The target was a glyoxalase-like domain-containing protein from Actinomycetes.

Target sequence: MSAARFKDLCLDAADHQALADWWCAALGYVRHEGEAPGDPSGPVPIVDPAGRGPMIWLNPVPEPKTVKNRLHFDVDGDTGALLAAGATLVRARGGDISWDVLADPEGNEFCCFAPEDD

Starting antibody Fv, numbered sequentially along each chain: VH: EVQLVESGGGLVQPGGSLRLSCAASGFTFSSFNMNWVRQAPGKGLEWVSYINMLGGVIYYADSVKGRFTISRDNAKNSLYLQMNSLRAEDTAVYYCARQYVLSLLLPDPDYNAYWGQGTLVTVSS VL: DIVMTQSPLSLPVTPGEPASISCRSSQSYDPEILKLLLDWYLQKPGQSPQLLIYLGSERASGVPDRFSGSGSGTDFTLKISRVEAEDVGVYYCMQALNIATFGQGTRLEIK

All structures and effects described here were predicted by computation, and none was measured in an experiment.

## Candidate 1: heavy-chain N33R/G56P

The predicted binding verdict on heavy-chain N33R/G56P was that it worsened, so the starting design remained the baseline. In CDR-H1, N33 had only grazed target G86, whereas arginine lay against it and hydrogen-bonded to the backbone of target L83 and A84. In CDR-H2, proline met target E106 but lost the backbone hydrogen bond from G56 to target P105. Proline has no amide hydrogen to donate and restricts loop shape. Heavy-chain Y50 and N52 also lost hydrogen bonds, so disruption of CDR-H2 may have outweighed the gains.

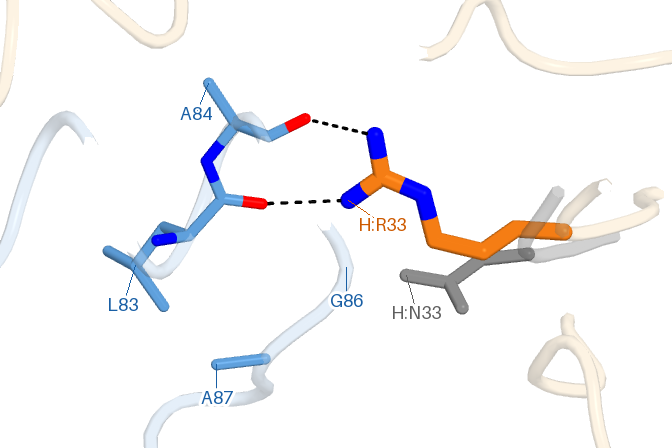
Heavy-chain N33R near target L83, A84, G86 and A87, with the old side chain gray, the new one orange and target residues blue. Only one of the repeated predictions is pictured each time, with dashes for its possible hydrogen bonds; a bond that most other predictions lack is treated as absent in the text.

## Candidate 2: heavy-chain V101G/L104F

Set against the baseline, heavy-chain V101G/L104F was predicted to have superior binding, and both CDR-H3 mutations were carried forward. Glycine gave up valine's packing against target A85. Phenylalanine replaced leucine's contacts with target A25 and A85 by covering A81, A84 and A85, a helical face whose small methyl groups leave room for a broad ring. Heavy-chain L102 gained target D21 and W22, and heavy-chain L105 gained target A26. The loop seemed to fit the helices better, although neither mutation could be credited alone.

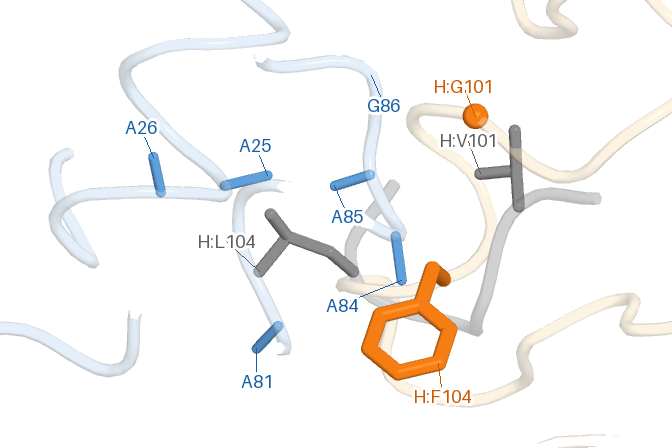
Heavy-chain V101G/L104F with target A25, A26, A81, A84, A85 and G86.

## Candidate 3: heavy-chain M53S/V57Y

The heavy-chain M53S/V57Y variant was expected to bind far worse and was discarded. M53 in CDR-H2 had nestled against target W22 and P105, but the short, polar serine merely brushed P105. Tyrosine kept valine's contact with target T88 and spread to V90, A103, G107 and E109. That wider footprint probably could not repay the loss of methionine against nonpolar rings, though the tyrosine may have carried its own cost.

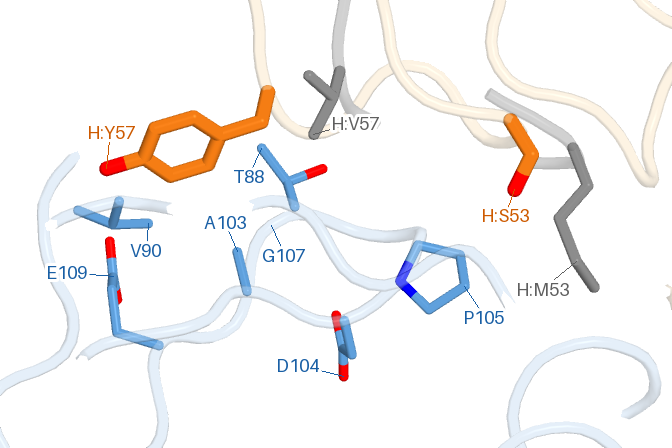
Heavy-chain M53S/V57Y with target T88, V90, A103, D104, P105, G107 and E109.

## Candidate 4: heavy-chain L105V and light-chain N98D

Heavy-chain L105V with light-chain N98D likely made a much looser binder in the model, and the baseline stood. L105 in CDR-H3 had bridged two target helices through A25, A26, A81 and A85, while the shorter valine held no lasting contact. N98 in CDR-L3 had hydrogen-bonded to the backbone of target L89. Aspartate, which lacks asparagine's side-chain donor, lost that bond. The whole pose shifted, and heavy-chain M53, L54 and L102 lost packing too.

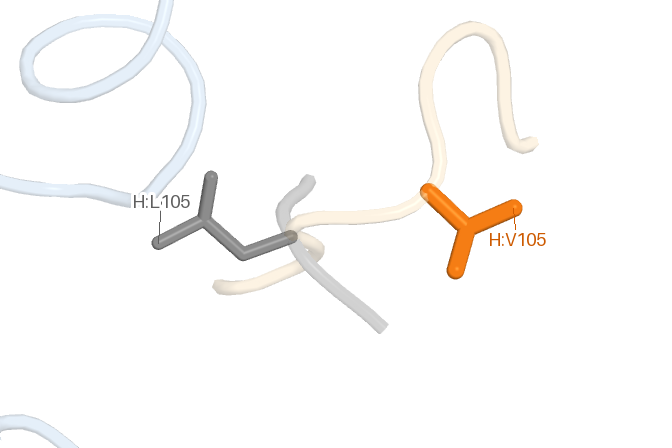
Heavy-chain L105V, with the old binder laid onto the new pose and no target residue close enough to draw.

## Candidate 5: light-chain I33T/L97K

For light-chain I33T/L97K, the computed verdict was weaker binding, and neither mutation was kept. I33 in CDR-L1 had covered target T79 and G80. Threonine instead touched target A92 and hydrogen-bonded to target D100, while light-chain Y29 lost its own bond to that aspartate. Nonpolar contact was thus apparently surrendered for little polar gain. In CDR-L3, lysine still lay against target L89, but brought a charge beside a hydrophobic side chain.

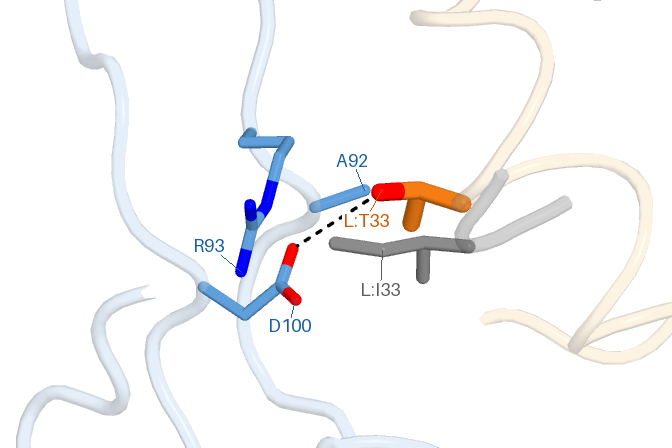
Light-chain I33T with target A92, R93 and D100, the old binder laid onto the new pose.

## Candidate 6: heavy-chain N52L and light-chain N98D

Compared with the baseline, heavy-chain N52L with light-chain N98D had far inferior predicted binding and was dropped. N52 in CDR-H2 had rested against target P105 and hydrogen-bonded to its backbone. Leucine, with no polar side-chain group, only skimmed that region. Aspartate again lost the hold on target L89, and light-chain Y29 and I33 lost contacts as well. Removing backbone recognition in both chains was a plausible cause.

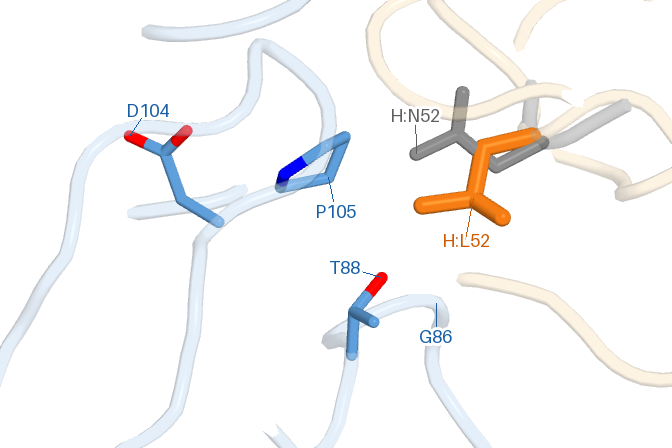
Heavy-chain N52L with target G86, T88, D104 and P105.

## Candidate 7: light-chain A100M

The light-chain A100M variant was predicted to bind better and became the baseline. Neither alanine nor methionine at this CDR-L3 position made sustained contact with the target, so direct contacts did not explain the result. Elsewhere, light-chain D30 formed a salt bridge with target R93, and heavy-chain Y59 and light-chain N98 settled against target T88. Methionine may have acted indirectly by adjusting neighboring loops.

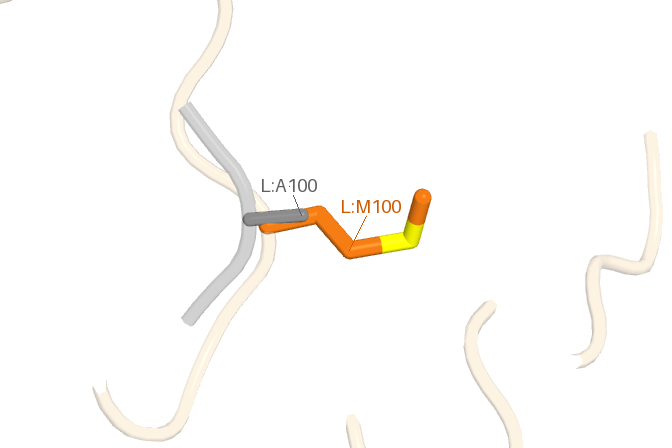
Light-chain A100M, with no target residue close enough to draw.

## Candidate 8: heavy-chain N52T/Y100F

Heavy-chain N52T/Y100F likely gave a tighter binder according to the model, and both mutations entered the baseline. Threonine preserved the packing and backbone hydrogen bond at target P105, which leucine had failed to do, suggesting that the site needed a compact polar group. In CDR-H3, removing the tyrosine hydroxyl left a ring that reached target L83 as well as A84, a good match for that nonpolar surface. Heavy-chain N33 also gained a hydrogen bond to the backbone of target G86. The mutations' separate contributions were unresolved.

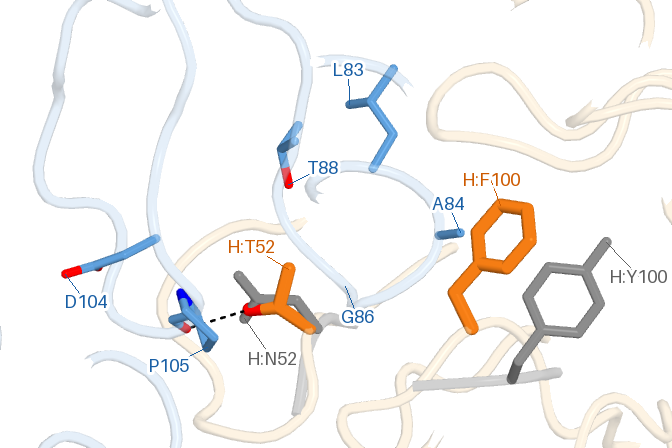
Heavy-chain N52T/Y100F with target L83, A84, G86, T88, D104 and P105.

## Candidate 9: heavy-chain G56K/Y59L

With heavy-chain G56K/Y59L, predicted binding declined, leaving the baseline unchanged. Like proline earlier, lysine touched target E106 but lost the backbone hydrogen bond to target P105, and no salt bridge appeared. Both substitutions suggested that this part of CDR-H2 relied on a conformation accessible to glycine. Leucine in the same loop also failed to keep tyrosine's contact with target T88.

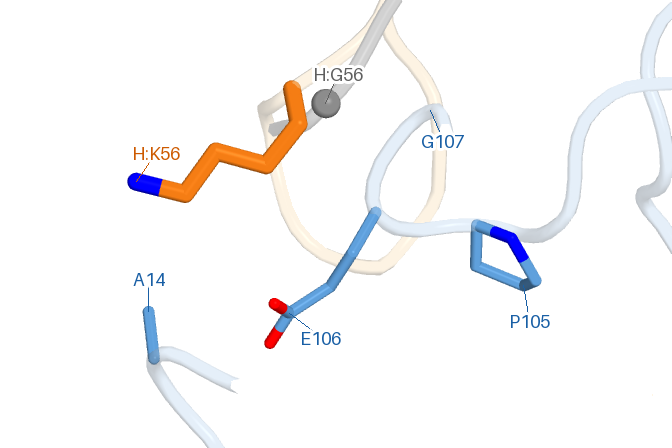
Heavy-chain G56K with target A14, P105, E106 and G107.

## Candidate 10: heavy-chain L105V and light-chain Y29S

Against the baseline, heavy-chain L105V with light-chain Y29S showed inferior computed binding and was not retained. Valine again fell short of the target's helical alanines, and neighboring heavy-chain L102 and F104 each lost some packing. Y29 in CDR-L1 had covered target L89 and A92 and hydrogen-bonded to target D100, whereas serine kept only a glancing contact with A92. Both side chains were probably too short for their sites.

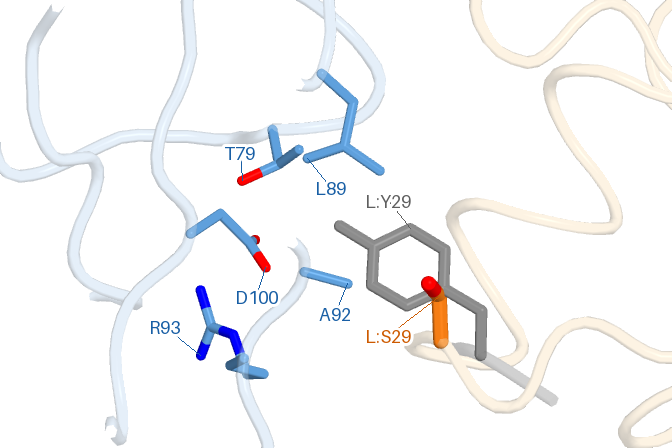
Light-chain Y29S with target T79, L89, A92, R93 and D100.

## Candidate 11: heavy-chain L54V and light-chain L97K

The variant carrying heavy-chain L54V and light-chain L97K was expected to bind far worse and was set aside. L54 in CDR-H2 had reached target A18 and L19 on a helix, along with P105 and E106 on a loop. Valine kept the loop contacts but exchanged the nonpolar helix residues for the acidic target D15, a likely poorer partner. Lysine again stayed against target L89, and since it was never tested alone, its share of the penalty was uncertain.

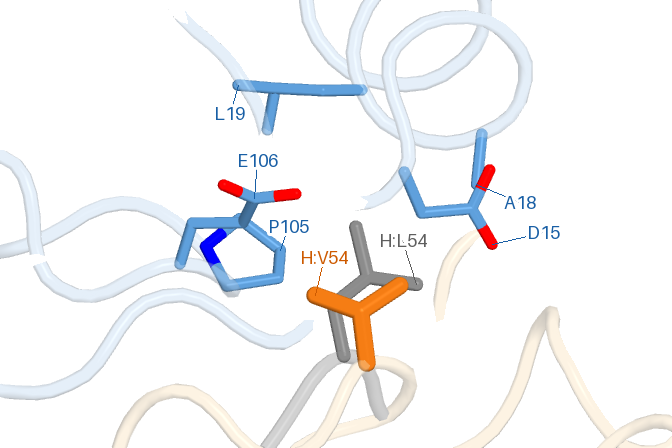
Heavy-chain L54V with target D15, A18, L19, P105 and E106.

## Candidate 12: heavy-chain Y50M and light-chain Y29L

Heavy-chain Y50M with light-chain Y29L was modelled as neither tighter nor looser, so the baseline was kept. Methionine in CDR-H2 lost tyrosine's hydrogen bond to target T88. Leucine in CDR-L1 lost target A92 and the bond to target D100 but, unlike serine, still covered target L89. Light-chain L37 gained target A84. Both hydrogen bonds therefore looked dispensable, with nonpolar bulk perhaps mattering more at light-chain position 29.

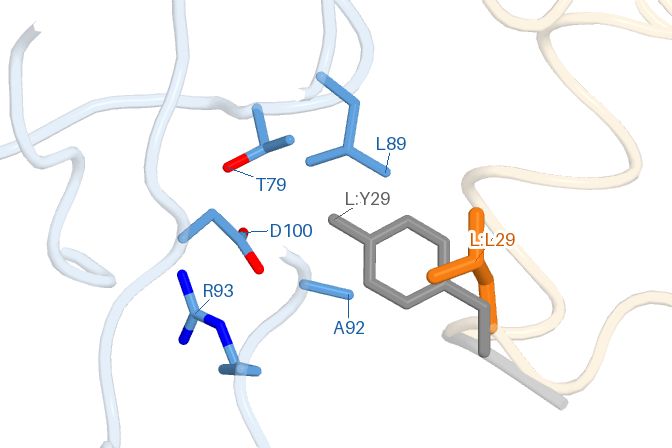
Light-chain Y29L with target T79, L89, A92, R93 and D100.

## Candidate 13: heavy-chain N33S and light-chain L36S

The predicted verdict on heavy-chain N33S with light-chain L36S was poorer binding, and both were rejected. The heavy-chain serine lost asparagine's hydrogen bond to the backbone of target G86, while the CDR-L1 serine scarcely reached target G80, which leucine had covered. Because glycines offer no side chain, the binder presumably had to supply the reach. A backbone hydrogen bond between heavy-chain G101 and target A84 also disappeared.

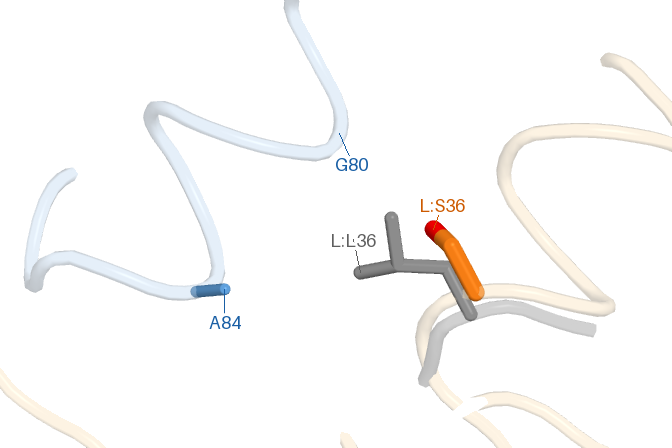
Light-chain L36S with target G80 and A84.

## Candidate 14: heavy-chain Y50F/L102I

Heavy-chain Y50F/L102I was indistinguishable from the baseline in predicted binding and was not adopted. Phenylalanine traded the hydrogen bond to target T88 for packing against it, again suggesting that the hydroxyl was optional. In CDR-H3, isoleucine preserved leucine's contacts with target D21, W22 and A25 and added a backbone hydrogen bond with target A85. Heavy-chain Y59 lost target T88, so gains and losses may have cancelled.

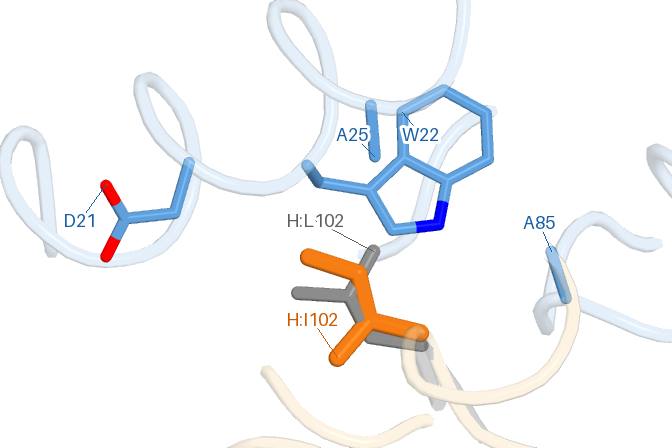
Heavy-chain L102I with target D21, W22, A25 and A85.

## What the predictions favored

Candidate 8 was the best overall, carrying heavy-chain N52T/Y100F/V101G/L104F and light-chain A100M. Its interface was modelled with confidence, and its predicted binding was far better than that of the starting design.

Final sequence: VH: EVQLVESGGGLVQPGGSLRLSCAASGFTFSSFNMNWVRQAPGKGLEWVSYITMLGGVIYYADSVKGRFTISRDNAKNSLYLQMNSLRAEDTAVYYCARQFGLSFLLPDPDYNAYWGQGTLVTVSS VL: DIVMTQSPLSLPVTPGEPASISCRSSQSYDPEILKLLLDWYLQKPGQSPQLLIYLGSERASGVPDRFSGSGSGTDFTLKISRVEAEDVGVYYCMQALNIMTFGQGTRLEIK

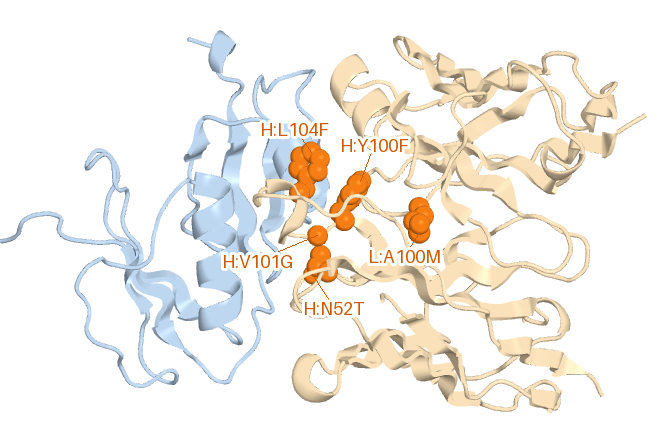
The final complex, with the target pale blue, the binder pale orange and side chains that differ from the start shown as orange spheres.

The predictions favored broad hydrophobic coverage of the target's alanine-rich helices: phenylalanines at heavy-chain 100 and 104, glycine at 101, leucine or isoleucine at 102, and leucine at 105. Heavy-chain M53 and L54 extended that coverage to target W22, A18 and L19. The light chain was best served by nonpolar I33 and L36 near target G80, tyrosine or leucine at 29 and leucine at 97 against target L89, and methionine at 100 without direct contact.

The favored polar contacts were mainly with exposed target backbone: heavy-chain N33 to G86, heavy-chain T52 and G56 to P105, heavy-chain G101 to A84, and light-chain N98 to L89. Heavy-chain position 50 tolerated phenylalanine or methionine. Although most mutations were tested in pairs, the predictions argued against shortening side chains that reached the helices, replacing heavy-chain G56, removing the polar group at heavy-chain 52, and placing charges at light-chain 97 or 98.